Biochemist: The target is a DUF222 domain-containing protein from Mycobacterium marseillense.

Target sequence: MSTTAQKPEPIGVDDDLGQLDEQVAALKALARLDDVPEGRAYDFGIRWGAALAGRFRRLVHYSCLGVLGEADGRRFQSLCDDLRSVSELIERFDLARPRFTDTPSHPTLR

Starting antibody Fv, with each chain numbered sequentially: VH: EVQLQESGPSLVKPSQTLSLTCSVTGDFVHYRRSSWIRKFPGNKLEYMGYIGIDGSTYYHPSLKSRISITRDTSKNQYYLQLNSVTTEDTATYYCARHRKGYWGQGTSVTVSS VL: DIVLTQSPATLSVTPGDSVSLSCRASQSVGRLLHWYQQKSHESPRLLIKYASESVSGIPSRFSGSGSGTDFTLSINSVETEDFGMYFCQQSQQEIYTFGGGTKLEIK

Backbone model:
Amino acid sequence: MSTTAQKPEPIGVDDDLGQLDEQVAALKALARLDDVPEGRAYDFGIRWGAALAGRFRRLVHYSCLGVLGEADGRRFQSLCDDLRSVSELIERFDLARPRFTDTPSHPTLR
Amino acid sequence: EVQLQESGPSLVKPSQTLSLTCSVTGDFVHYRRSSWIRKFPGNKLEYMGYIGIDGSTYYHPSLKSRISITRDTSKNQYYLQLNSVTTEDTATYYCARHRKGYWGQGTSVTVSS
Amino acid sequence: DIVLTQSPATLSVTPGDSVSLSCRASQSVGRLLHWYQQKSHESPRLLIKYASESVSGIPSRFSGSGSGTDFTLSINSVETEDFGMYFCQQSQQEIYTFGGGTKLEIK
């Protein structure tokens, strides 16, 4: 952020949370269909994976840094609960699995 | 309809790299998670890892430093590479599509000097 | 890691008997527990998915039950073709694990 040593206010949290909520809702809608064409399931899987790799990973990082405000923090926890609640659908559609911690294969500096 | 077939060497020396290919027919290789599973002598099964729809990979932690799973969508194949093998890597190796219950026939690999 | 403990290790039965195979998880896996059969010299065959869902082409004598940590595969009236190994497998955690197996053999 600025040249000061303070942690900056995170940017784009509302948009990230909104887009991820939409992905969860879209997954539930996909799951209600009797017969999902393989190409449509593939296209959804690509969007889902991108949302997790970018938007969700960023929110997890902000949460680990403690820079989410109280309201955004509650929304983030609600999103995590929603993601856990669709674990069976994630497996049924071979979707990327959410990572709820900021723990890479090789630890980053903290 | 969907068929998976493993190919590769049946004998590998210790410290070498094991390389296996899974050829997929009847479906696009990238439309599903594509897995490698092995069965040890004594009927123990180990899930080694997968490559997902988006190309991301997951590996069993005990293998993470030596395993690589890749794919080639133009050939409709995916691959296992296991580095620095030991006799403990002797097993039957299967490629598999978990959701549909499709498995290859399995290929027996012996690691021996 | 989620450890799956199958019991018994070996089950000796007469064709026609009804049997139950146990799989217990070290922590909850919800309904994300699957059953496979493997006969000698064959690839594993999916029998039951998501604890209790049937799989196309699998005889109706196979059924599954349970959730959380305790799961059962039931075989009503075992046939001679059913002898072999049975494995449970969980997909709740990223590290998918298999149970140690139950060998079903003829008495």

Structural biologist: All structures and outcomes here are computational predictions, untested by experiment.

Biochemist: How do heavy Y50R, light Q92F and light Y96K together change affinity?

Structural biologist: They probably leave it unchanged, so the starting design remains the running best. Light K96 loses the tyrosine's hydrogen bond and packing with target E91 and sits near the like-charged target R97. Light S91 gains a hydrogen bond to target E91, perhaps compensating. Light F92 keeps its backbone bond to target R97, and heavy position 50 has little contact either way.

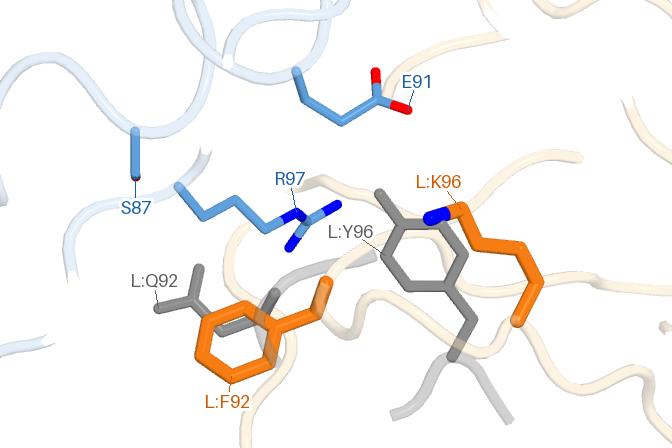
Light Y96K and Q92F near target E91 and R97, with old side chains gray, new ones orange and target residues blue. The close-ups each come from a single predicted structure, whose polar contacts are dashed; a bond that most other predictions lack is treated as absent in the text.

Biochemist: Do heavy R33K, heavy Y50F and light E94L leave binding intact?

Structural biologist: No, they are predicted to impair it. In CDR-H1, heavy R33 forms a salt bridge with target E91 and hydrogen bonds with target D94 and L95, whereas lysine only rests against D94. Heavy F50 makes no lasting contact, and light L94 still lies against target R97. Losing arginine's branched network is a plausible cause, though it isn't isolated.

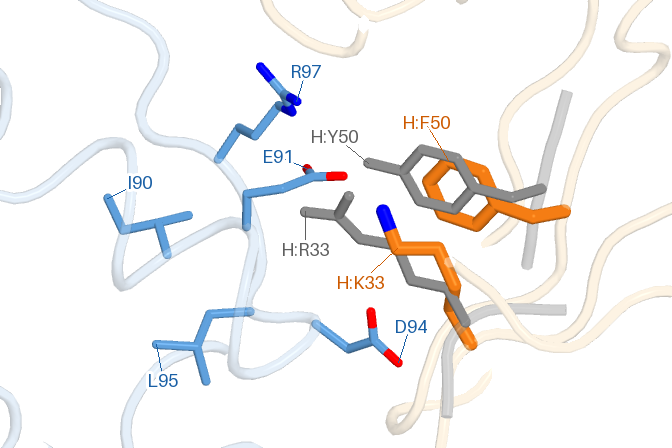
Heavy R33K and Y50F with target E91, D94, L95 and R97.

Biochemist: Is heavy D54Q likely to gain or lose affinity?

Structural biologist: Likely to lose it. The CDR-H2 aspartate only grazes target I46, G49 and A96. With glutamine, the antibody adopts a different pose, hydrogen-bonding to target R32 and D34. Such faint original contacts don't explain the shift.

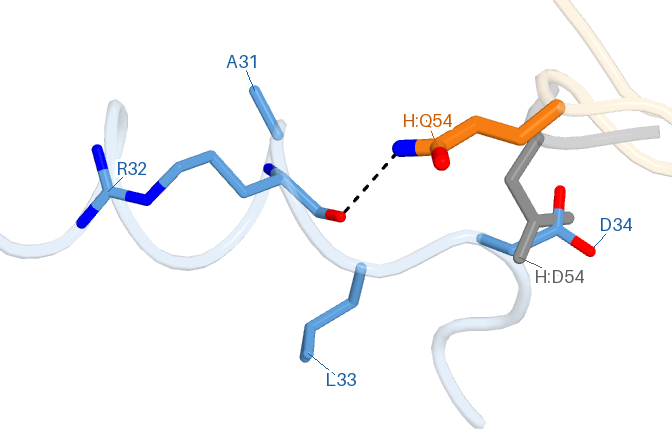
Heavy D54Q near target R32 and D34, with the old binder laid onto the new pose.

Biochemist: Does light R31K strengthen or weaken the complex?

Structural biologist: The prediction is that it weakens it. This CDR-L1 arginine forms a salt bridge with target E88, while lysine finds no stable partner. Packing of heavy I53 on target I46 and light E94 on target R97 also disappears. Charge alone seems insufficient, and arginine's reach may matter.

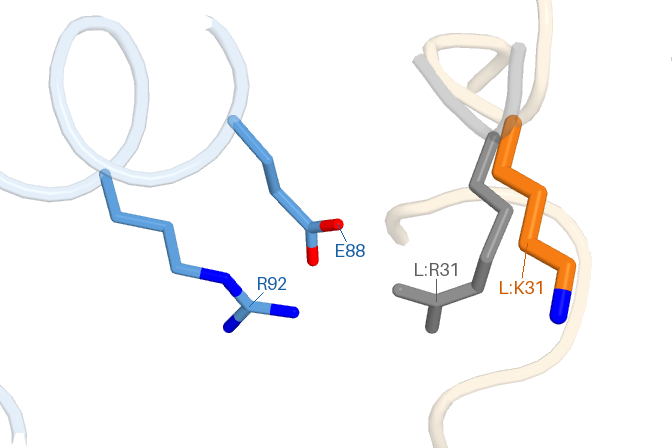
Light R31K beside target E88 and R92.

Biochemist: Does heavy Y31T disrupt association?

Structural biologist: Yes, it is expected to. The CDR-H1 tyrosine covers target E38, G39 and Y42 along a helix. Threonine adds a hydrogen bond to E38 and still touches Y42, but gives up G39. That bond apparently cannot replace the ring's broad surface.

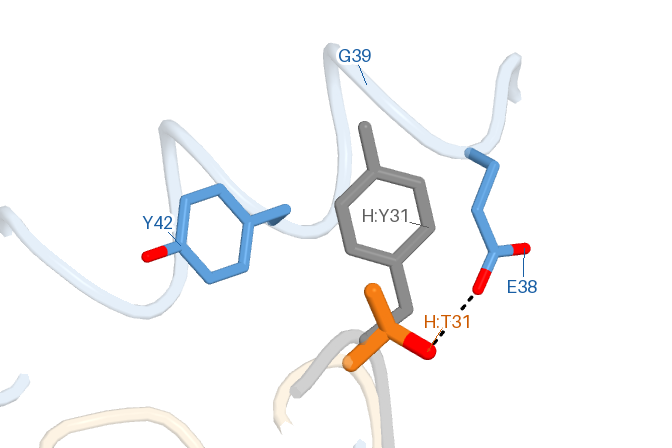
Heavy Y31T with target E38, G39 and Y42.

Biochemist: How does light E53W change affinity?

Structural biologist: It probably lowers it sharply. The CDR-L2 glutamate pairs with target R92, despite lying near the acidic target E88. With tryptophan, no reliable pose emerges. Lost charge pairing or added bulk could be responsible.

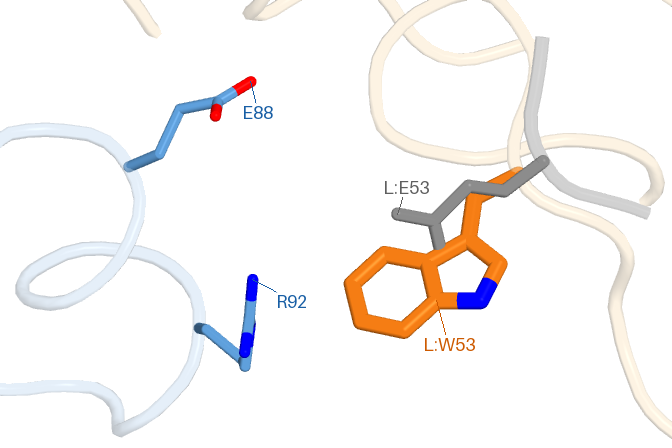
Light E53W beside target E88 and R92.

Biochemist: Does light I95T leave binding intact?

Structural biologist: Yes, and it is predicted to improve it, so this candidate becomes the running best. Neither residue at this CDR-L3 position consistently touches the target, so contacts don't explain the gain. A smaller, polar side chain might suit the loop's conformation.

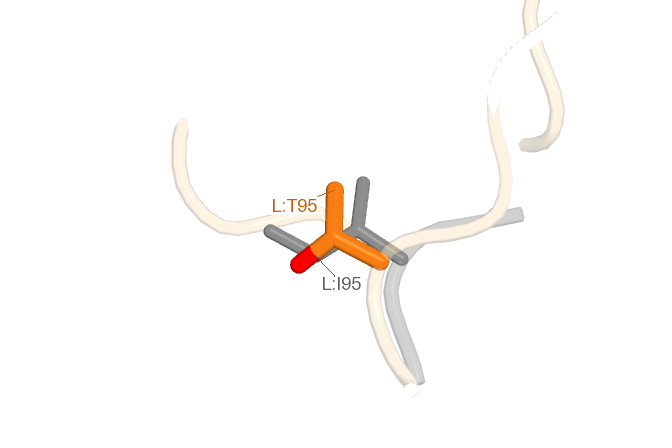
Light I95T, with no target residue close enough to draw.

Biochemist: With that carried forward, is a candidate adding heavy R33G, Y50S and Y58V likely to gain or lose affinity?

Structural biologist: Likely to lose a great deal, and its placement on the target becomes uncertain. Glycine removes the side chain that reaches target E91 and L95. The two CDR-H2 tyrosines only brush target R97 and H106, though they might support the antibody's loops. I suspect the arginine, but the effects can't be separated.

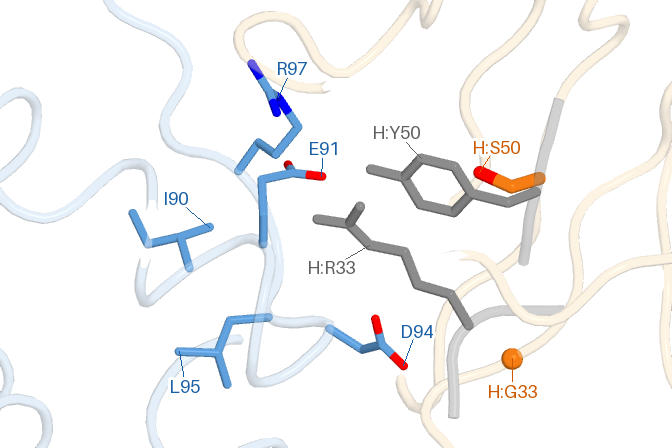
Heavy R33G and Y50S near target E91, D94, L95 and R97, with the variant laid onto the earlier pose.

Biochemist: Does heavy H30F strengthen or weaken the complex?

Structural biologist: It weakens the modelled complex. Both rings lie against target Y42, so that contact doesn't explain it. Elsewhere, heavy Y59 loses its packing with target H106, and light S91 with target E91. Histidine's smaller, polar ring may seat the antibody better.

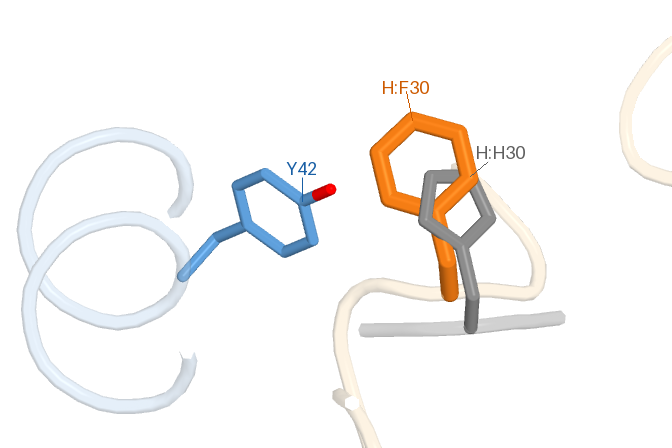
Heavy H30F beside target Y42.

Biochemist: Does heavy R32K disrupt association?

Structural biologist: No, association is predicted to improve, and this mutation joins light I95T in the running best. Both arginine and lysine form a salt bridge from CDR-H1 to target E38. Lysine evidently supplies the charge, but the contacts don't reveal why it does better.

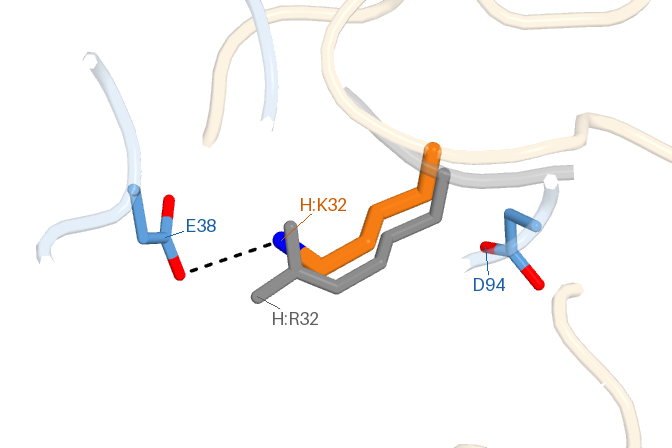
Heavy R32K with target E38 and D94.

Biochemist: How do heavy D54N, heavy Y58E and light L32M change affinity?

Structural biologist: They probably lower it greatly. In the running best, heavy D54 rests against target G49, but asparagine only skims that area. Heavy E58 gains a salt bridge with target R99, and light position 32 shifts from target E88 to S87 and E91. Meanwhile heavy I53 loses its packing with target Y42 and D94. The new ion pair may come at the cost of CDR-H2's fit.

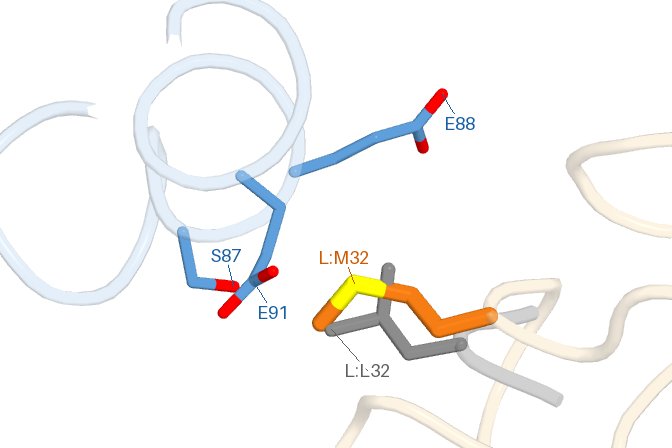
Light L32M with target S87, E88 and E91.

Biochemist: Does heavy D54N alone leave binding intact?

Structural biologist: No, the predicted impairment is severe, and no dependable pose remains. Asparagine is about the size of aspartate, so the contact with target G49 offers little explanation. The lost negative charge may matter in this background.

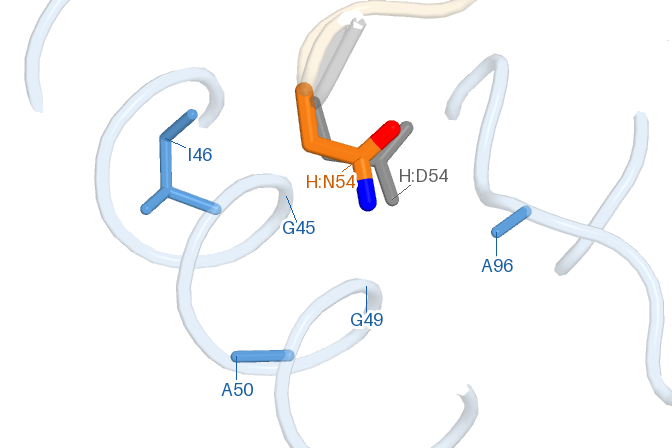
Heavy D54N near target I46, G49 and A96, with the variant laid onto the earlier pose.

Biochemist: Is light Q93D likely to gain or lose affinity?

Structural biologist: Likely neither, so the running best stands. Both side chains sit at the fringe of target R97, and aspartate forms no salt bridge with it. Light Y96 gains a hydrogen bond to that arginine without evident benefit.

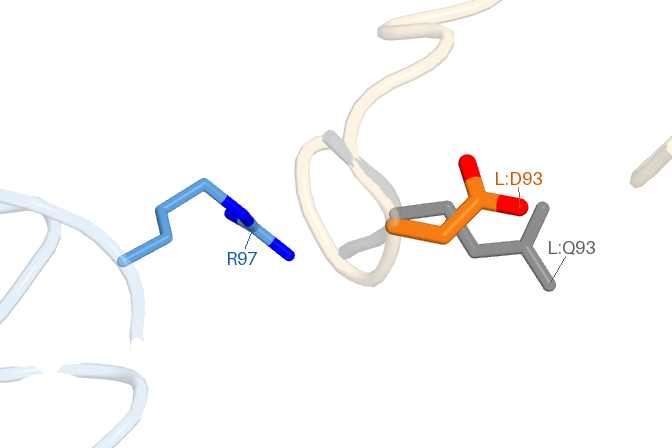
Light Q93D beside target R97.

Biochemist: Do heavy K100R, light R31K and light L32F strengthen or weaken the complex?

Structural biologist: They are expected to weaken it substantially. In CDR-H3, heavy R100 preserves the lysine's salt bridge with target D94 and hydrogen bond to the target R92 backbone. Light K31 again loses the bridge to target E88. Light F32 extends onto target E91, while light Y50 loses its packing with target E88 and its bond to target R92. Light R31K was unfavorable alone, and the larger ring may add crowding.

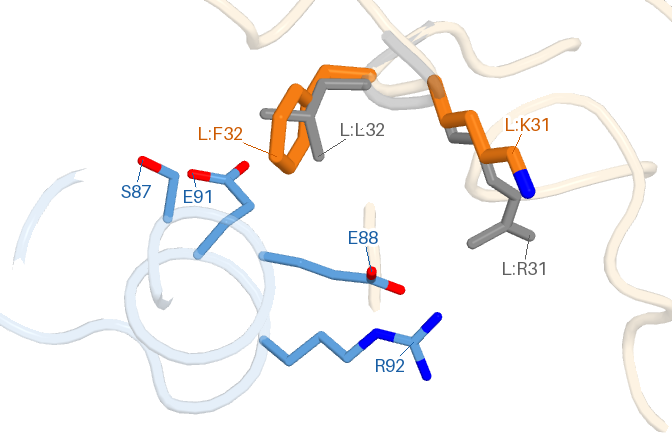
Light L32F and R31K with target E88, E91 and R92.

Biochemist: Does light Y96V disrupt association?

Structural biologist: Yes, according to the prediction. The CDR-L3 tyrosine lies against target E91 and hydrogen-bonds to it, while the short, nonpolar valine does neither. Light S91 also loses its packing there. Lysine at light position 96 was tolerated, but alongside other mutations and a new bond from light S91, so maintaining polar contact with target E91 may be what counts.

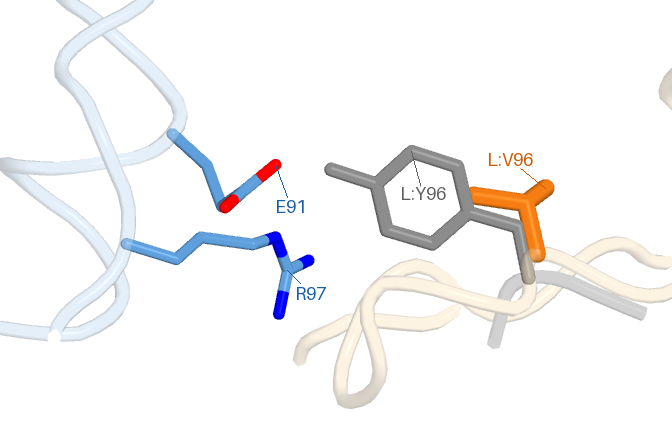
Light Y96V with target E91 and R97.

Biochemist: How do heavy D54N, heavy S56E and light L32M change affinity?

Structural biologist: They probably raise it, and all three enter the running best. Heavy N54 keeps the contact with target G49, adds packing against target I46 and hydrogen-bonds to its backbone, which an amide can do as a donor. Heavy E56 settles against target A96, which serine hardly reached. Light M32 spans target E88 and E91, where leucine covered only E88.

Heavy D54N fared very poorly alone, and also with heavy Y58E and light L32M, so context matters. Glutamate at heavy position 56 may restore the lost charge in a suitable place, but no mutation can take sole credit.

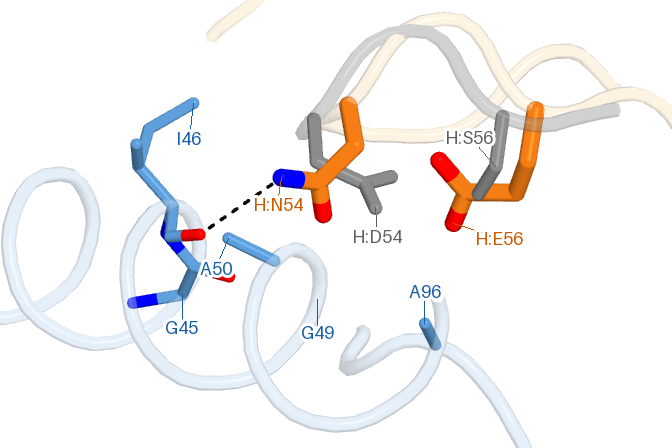
Heavy D54N and S56E with target I46, G49 and A96.

Biochemist: Which design is best overall?

Structural biologist: The one carrying heavy R32K, D54N and S56E with light L32M and I95T. It is predicted to bind far better than the starting design, with a confidently modelled interface.

Its sequence is: VH: EVQLQESGPSLVKPSQTLSLTCSVTGDFVHYKRSSWIRKFPGNKLEYMGYIGINGETYYHPSLKSRISITRDTSKNQYYLQLNSVTTEDTATYYCARHRKGYWGQGTSVTVSS VL: DIVLTQSPATLSVTPGDSVSLSCRASQSVGRMLHWYQQKSHESPRLLIKYASESVSGIPSRFSGSGSGTDFTLSINSVETEDFGMYFCQQSQQETYTFGGGTKLEIK

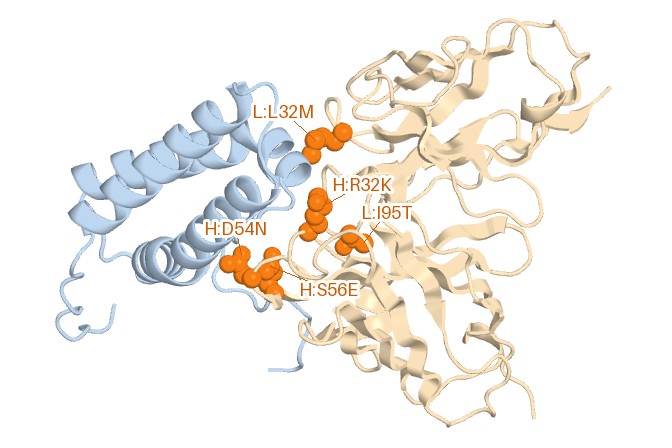
The final complex, with the target pale blue, the binder pale orange and side chains that differ from the start as orange spheres.

Biochemist: What does this target want from a binder?

Structural biologist: The predictions favor matched charges along the target's E88 to R97 stretch. Arginine at heavy 33 engages target E91, D94 and L95, a basic residue at heavy 100 meets target D94, and glutamate at light 53 pairs with target R92. Tyrosines at light 50 and 96 combine packing with hydrogen bonds to target R92 and E91. Arginine is preferred at light 31, although its bridge to target E88 isn't evident in the final model.

Along the target's E38 to G49 helix, they favor histidine at heavy 30, tyrosine at heavy 31 and lysine at heavy 32, with heavy I53 against target Y42 and I46. Heavy N54 is favored only in combination with heavy E56 and light M32, and threonine is preferred at light 95 despite making no steady contact.

They argue against shrinking the contacting tyrosines, replacing light E53 with a bulky neutral residue, or neutralizing heavy D54 on its own. Arginine and lysine shouldn't be assumed interchangeable, and a new salt bridge may not pay if the surrounding packing is lost.